The target is an adhesin biosynthesis transcription regulatory family protein from Alteromonadales, or possibly one domain of it: MKYLIQGGESSKRIALLLSLTRIDSKAIREALEDHYVLGVQDIVAVARHSVDRGNFTRAQKRLENVAATVEQIKELDWAKFIASGISQRLKDRM

The starting binder is an antibody Fv: VH: QVQLVQSGAEVKKPGASVKVSCKAFGYTFTDYDMHWVRQAPGQGLEWVGWINIEGGATNYAQKFQGRVTMTRDTSISTAYMELSRLRSDDTAVYYCARNDNDNPGLDIWGQGTMVTVSS VL: DIQMTQSPSSVSASVGDRVTIACRASESINNILNWYQQRPGKAPQLLIYAASNLESGVPSRFSGSGSGTDFTLTINSLQPEDFATYYCQQSWSPLLTFGGGTKLEIK

Predicted complex (target, then binder):
Amino acid sequence: MKYLIQGGESSKRIALLLSLTRIDSKAIREALEDHYVLGVQDIVAVARHSVDRGNFTRAQKRLENVAATVEQIKELDWAKFIASGISQRLKDRM
Amino acid sequence: QVQLVQSGAEVKKPGASVKVSCKAFGYTFTDYDMHWVRQAPGQGLEWVGWINIEGGATNYAQKFQGRVTMTRDTSISTAYMELSRLRSDDTAVYYCARNDNDNPGLDIWGQGTMVTVSS
Amino acid sequence: DIQMTQSPSSVSASVGDRVTIACRASESINNILNWYQQRPGKAPQLLIYAASNLESGVPSRFSGSGSGTDFTLTINSLQPEDFATYYCQQSWSPLLTFGGGTKLEIK
């Protein structure tokens, strides 16, 4: 299941997701931004930054896993918000 | 048969907008990106921009930034390019072209849509 | 923006001739250079991608070479259907650009 979209992510969102990983290589981080923010094809992104294709693929997988976890957290927070809103309405009717 | 079929020719006045459609056949529309390329009469090819069909993300050539909007409707396998505040030098044939996911080339092109802007 | 310069702008040749068309990028684009053929009144067609790879269905008389900034398209033993305009195009930048074109005319 893909949570990251080629060319569809903001630089700010990618930076936040990267901060939740141990990806330290400047070249790999820049290649990921080229792909997800600028929409550069992954074969071009690895060539632009002289990154090993295997290392890039592993970095993409790590970033996808973080993105998936963030979506699960958002689902839990949304459910909590809805439950809180319903509870307040019941209190107001008392 | 894989093909891209574009909407018909348009005649517009300066200041108007035009929206060109590009319908995809014979392949999974969301698996490929779409580019728009124009060609003024007797001139070369000029890239206008790109849209990620799956996610809807766009990227435009600087000269069109602020005047072009690229969209798609995945339910009918159709991409769109809208160009606003038309000028006479926007007169051109506008092509949609599919980007291969595995290779950097534009492998399938529409037949082109002539847009004429005359005062 | 990466500027793409094609030369010559036009060339006259006969059926059976060998023709070479040059394309130069304003900065290195590695091998991320594509070639297209456009016949009069028709949409462009992809011939070669990534400098040297023939697109499916393209005759073997077409070949491409180069990397960095200098690229060539070669057509061996020209056929009547090869008289068209040829464009190079880079995909290295997120902002794609085309060369100015080379018109190949019958002599």

Binder residues carry the prefix H: (heavy chain) or L: (light chain), target residues carry none, and numbering is sequential along each chain. The site comprises a loop near the target's N terminus and a partly helical segment beginning at L38. In the starting complex, H:A57 rests against G7, H:W50 against G39, and L:P94 against L38 and V40. The backbone of H:N103 hydrogen-bonds to Q41, while L:W92 lies across A47 and R48 and bonds to R48 through its backbone. All structures and effects on binding described here are computed, and none is measured. Each variant is compared with its parent, the best design up to that point.

Variant H:N52→R is predicted to behave as a severely compromised binder. The asparagine, in CDR-H2, only grazes Q6, and with arginine the complex cannot be modelled reliably. A long, charged side chain may be hard to accommodate beside this target loop.

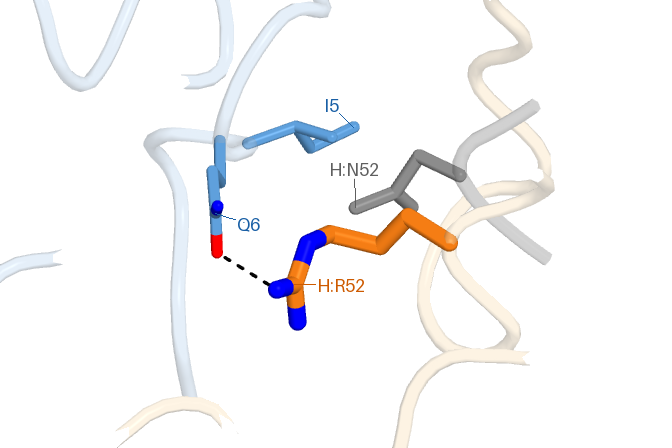
H:N52→R is shown near I5 and Q6, with the old side chain in gray, the new one in orange and target residues in blue. These views use one predicted model apiece and draw its polar contacts as dashes; the text follows the consensus of the predictions, so the two can differ.

Once H:A57→L is introduced, predicted binding becomes weaker. The alanine's methyl group, also in CDR-H2, fits against G7. The leucine variant has no dependable placement, so crowding by its larger side chain is only a possible explanation.

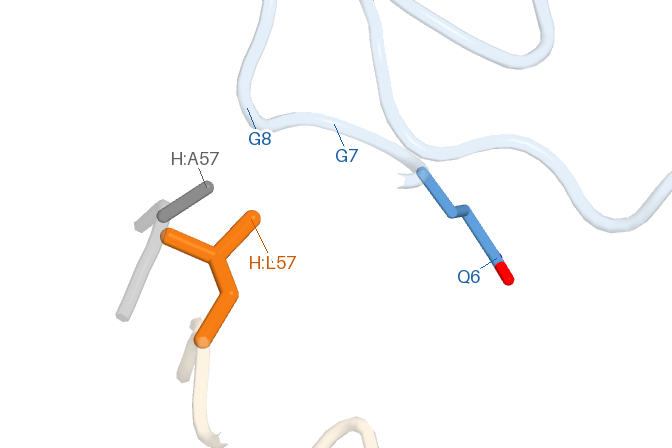
H:A57→L is shown with Q6, G7 and G8.

The calculations indicate that H:W50→H disfavors complex formation. Tryptophan lies against G39, whereas histidine scarcely reaches it. Glycine leaves the target's backbone exposed, and a broad indole ring probably covers that surface better than a smaller, more polar imidazole.

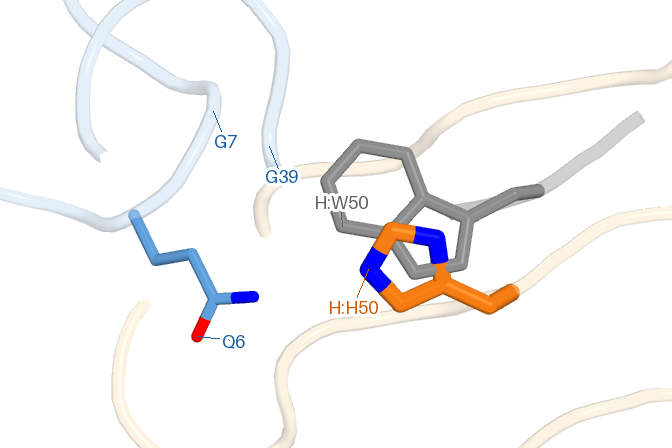
H:W50→H is shown with Q6, G7 and G39.

If the binder takes on L:I32→T, its engagement with the target is expected to be greatly impaired. This CDR-L1 isoleucine brushes V44, and the threonine variant has no well-defined binding mode. Threonine offers less nonpolar surface, but so light a contact hardly explains the size of the loss.

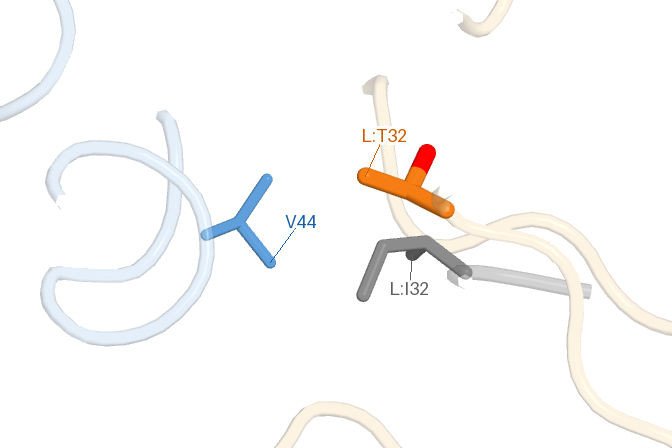
L:I32→T is shown with V44.

In the model, the L:I32→Y variant looks like a worse binder than the parent. The light contact with V44 again gives way to an uncertain complex. Since a smaller polar residue and a larger aromatic one both lose ground, the position may prefer a medium-sized aliphatic side chain.

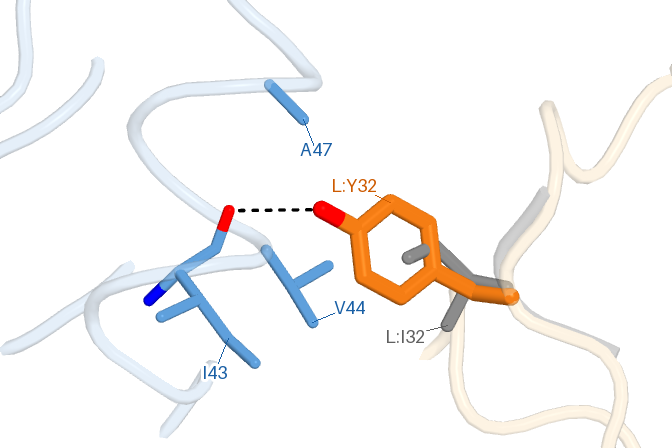
L:I32→Y is shown with I43, V44 and A47.

The variant combining H:G55→Y and L:P94→D behaves computationally as a compromised binder. In the parent, the CDR-H2 glycine skims I5 and the CDR-L3 proline sits on L38 and V40; neither replacement can be positioned with confidence. A carboxylate would plausibly be costly on that hydrophobic patch, although the bulky tyrosine could also be responsible.

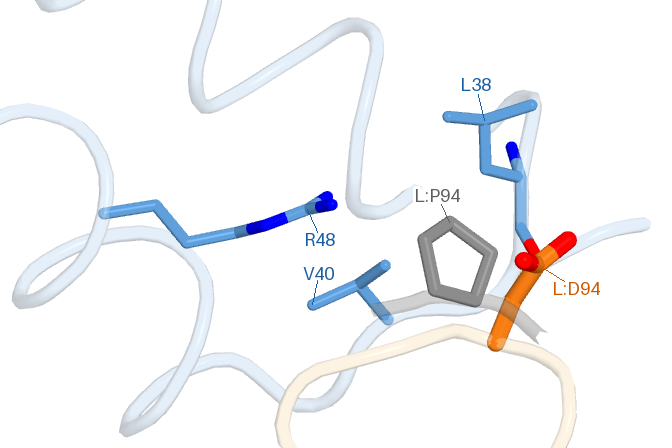
L:P94→D is shown with L38, V40 and R48.

With H:N103→S introduced, the design becomes a much tighter predicted binder, and it is adopted as the parent. This CDR-H3 position makes the same backbone hydrogen bond to Q41 before and after, so the contacts do not account for the gain. The smaller serine may let the loop settle more easily against the target.

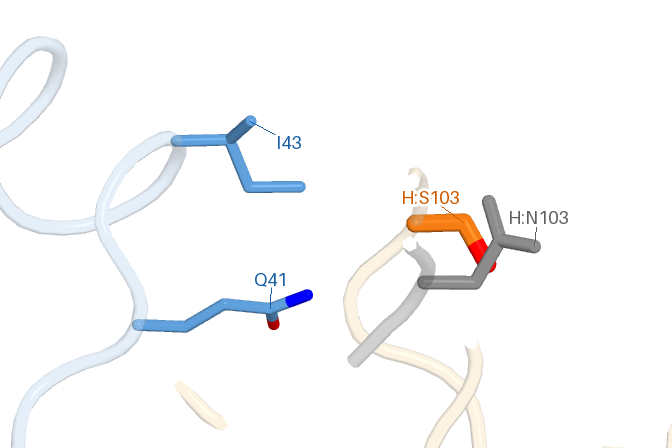
H:N103→S is shown with Q41 and I43.

According to the calculations, H:G55→A together with H:N99→S strongly disfavors complex formation. Alanine makes fuller contact with I5, but serine in CDR-H3 gives up the asparagine's faint contact with Q41. Elsewhere, H:N101 moves against D42 and hydrogen-bonds to Q6 and the D42 backbone, while H:N59 loses its bond to the L38 backbone. The added contacts apparently fail to offset the losses, and neither mutation can be blamed alone.

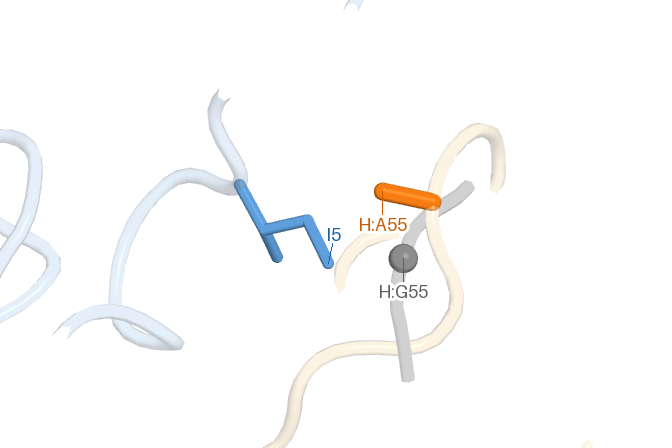
H:G55→A is shown with I5.

If the binder acquires H:A57→K and L:N30→L, its engagement is predicted to be severely impaired. Lysine extends the contact with G7 to G8, and the CDR-L1 leucine grazes A47 and R48 where asparagine grazed only A47. The bond from H:N59 to the L38 backbone disappears again, which suggests that it may matter more than these additions.

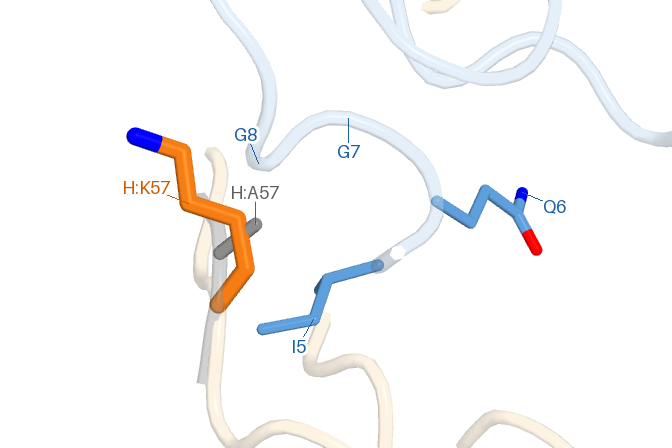
H:A57→K is shown with I5, Q6, G7 and G8.

The variant with H:N101→G and L:W92→V looks, as modelled, like a far worse binder than the parent. The original residues bond through their backbones to Q41 and R48, respectively, and the tryptophan also leans on R48. No reliable arrangement emerges for the variant. Valine may be too small to replace an aromatic face against arginine, and glycine may loosen CDR-H3.

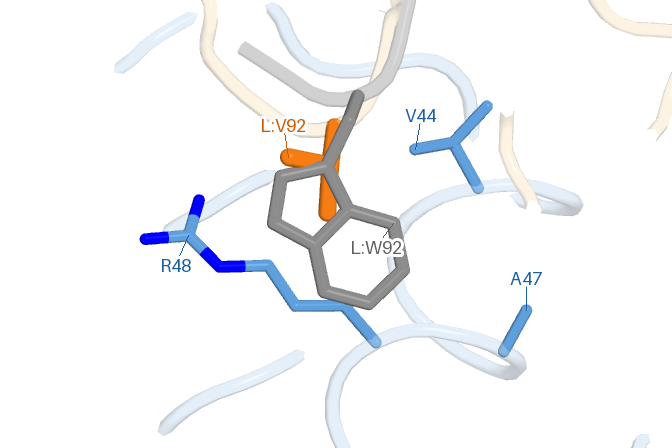
L:W92→V is shown with V44, A47 and R48.

Variant H:N99→Q is predicted to behave as an improved binder, and the mutation is carried forward with H:N103→S. Asparagine only just reaches Q41, whereas glutamine rests against it. The extra methylene group probably closes a gap while preserving amide chemistry suited to a polar neighbor.

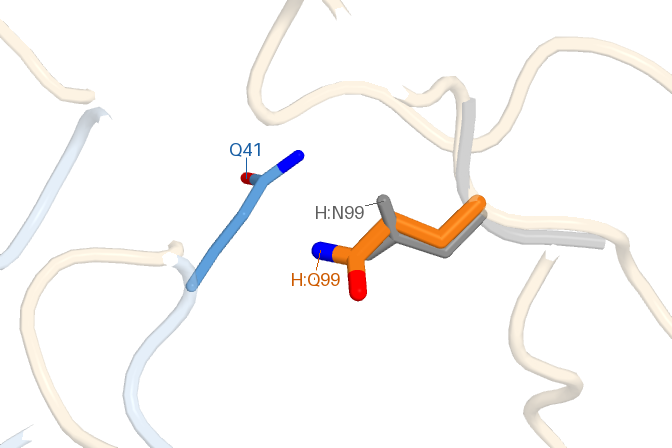
H:N99→Q is shown with Q41.

Once L:S93→Y is introduced, computed binding becomes much weaker. Serine and tyrosine both make only marginal contact with R48, leaving the loss unexplained. The large ring might disturb CDR-L3 between L:W92 and L:P94, both of which lie on the target.

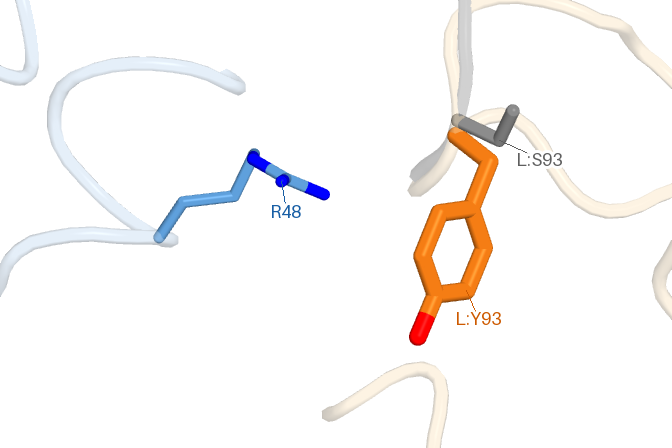
L:S93→Y is shown with R48.

The calculations indicate that H:P104→F strongly disfavors association. The proline lightly touches Q41, I43 and V44, and with phenylalanine the binding geometry is uncertain. Although I43 and V44 are hydrophobic, there may be little room for an aromatic ring, or CDR-H3 may depend on proline's restricted backbone.

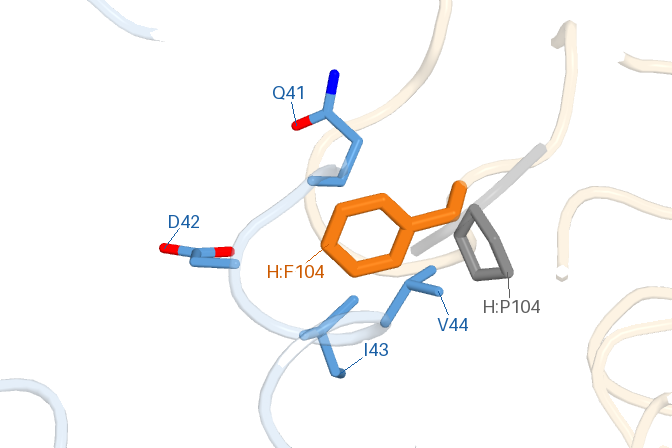
H:P104→F is shown with Q41, D42, I43 and V44.

If the binder takes on H:D33→N and H:E54→W, its engagement is expected to be enhanced, and both mutations pass into the parent. In CDR-H1, asparagine hydrogen-bonds to Q6, which aspartate hardly contacts, while H:N52 loses its own bond to Q6. In CDR-H2, tryptophan still lies against K2 but exchanges the glutamate's salt bridge for a hydrogen bond to the K2 backbone. Both new side chains can donate hydrogen bonds, unlike the carboxylates they replace, which may suit this loop. Their separate contributions are unresolved.

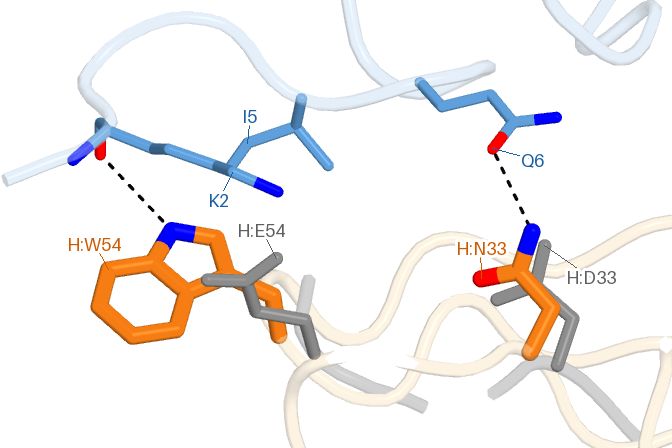
H:E54→W and H:D33→N are shown with K2, I5 and Q6.

The variant carrying H:W54→E and H:S103→L looks like a worse predicted binder than the parent. Glutamate recovers the salt bridge with K2 at the expense of the bond to its backbone, and leucine keeps the main-chain bond to Q41. The loss could reflect removal of the tryptophan, added bulk in CDR-H3, or both.

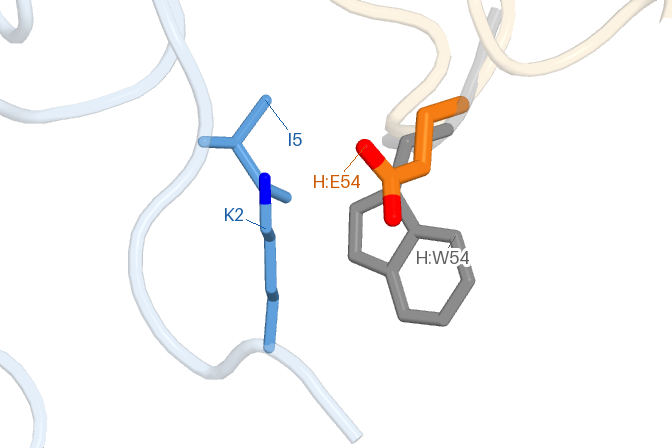
H:W54→E is shown with K2 and I5.

The variant pairing H:G55→V with H:P104→S behaves in the model as a badly compromised binder. Valine meets G8 where glycine skimmed I5, and serine settles on Q41 without the proline's light contacts to I43 and V44. The binder shifts, bringing H:W54 onto I5 and L:I32 onto I43, but also placing H:D102 near the like-charged D42. Meanwhile, Q6 loses its bond with H:N33 and its packing with H:W50, and H:W54 no longer bonds to the K2 backbone. Replacing glycine and proline may reshape the loops enough to misalign the interface.

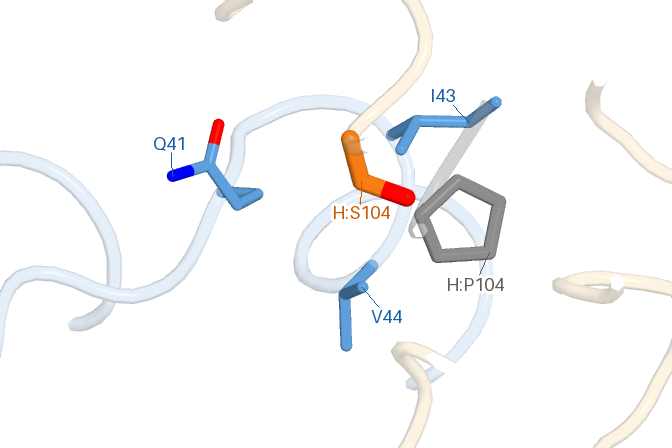
H:P104→S is shown with Q41, I43 and V44.

Once H:W54→E and L:I32→L are introduced, the design becomes a weaker predicted binder. Glutamate again trades the bond to the K2 backbone for a salt bridge, and H:N52 regains its bond to Q6. Leucine presses more closely on V44 than isoleucine does, but L:W92 loses its packing against A47. Both variants that restore glutamate lose ground, which is consistent with a preference for tryptophan, though neither isolates it.

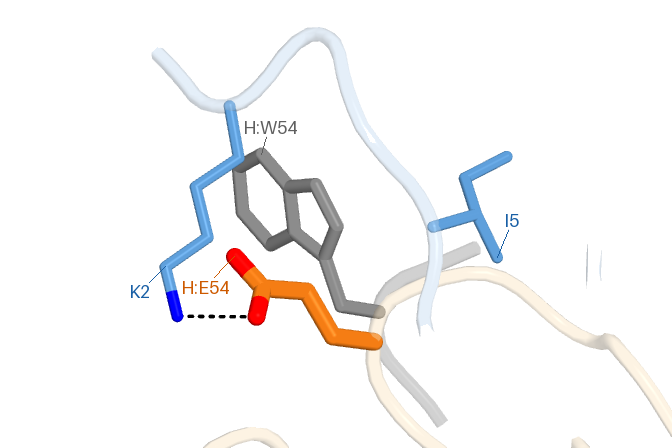
H:W54→E is shown beside K2 and I5.

The best design overall carries H:D33→N, H:E54→W, H:N99→Q and H:N103→S, with the light chain unchanged. Its interface is modelled with confidence, and it is predicted to bind far better than the starting design.

Its sequence is: VH: QVQLVQSGAEVKKPGASVKVSCKAFGYTFTDYNMHWVRQAPGQGLEWVGWINIWGGATNYAQKFQGRVTMTRDTSISTAYMELSRLRSDDTAVYYCARQDNDSPGLDIWGQGTMVTVSS VL: DIQMTQSPSSVSASVGDRVTIACRASESINNILNWYQQRPGKAPQLLIYAASNLESGVPSRFSGSGSGTDFTLTINSLQPEDFATYYCQQSWSPLLTFGGGTKLEIK

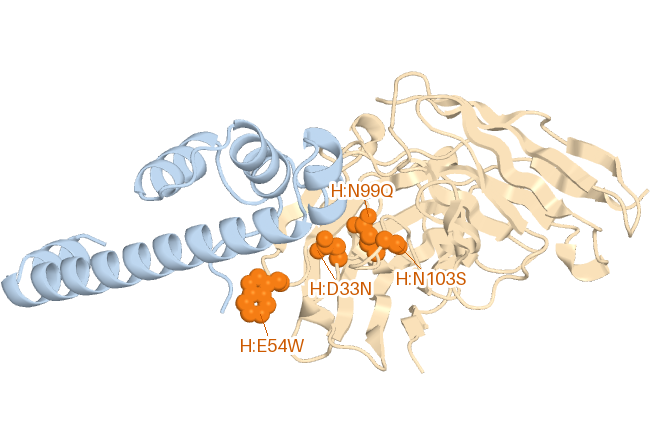
The final complex is shown with the target in pale blue, the binder in pale orange and the side chains that differ from the start as orange spheres.

Against this target, the predictions favor a binder that holds Q41 with CDR-H3, using the backbones of H:D100 and H:S103 for hydrogen bonds. A small serine at H:103 and the longer amide of glutamine at H:99 are the best-supported choices, since each helps as a single mutation. At the target's N-terminal loop, the favored combination is a neutral amide at H:33 bonding to Q6, tryptophan at H:50, now also against Q6, and tryptophan at H:54 against K2. The light chain supplies a large aromatic residue, L:W92, over A47 and R48, and a compact nonpolar one, L:P94, on L38 and V40.

The predictions also favor keeping isoleucine at L:32, proline at H:104 and, less certainly, glycine at H:55, which changes only alongside other mutations. They argue against bulky replacements at H:52, H:57 and L:93, and more tentatively against acidic groups near D42 or the L38 and V40 patch. Extra packing is not favored when it comes at the cost of hydrogen bonds to the target's backbone at L38 or K2.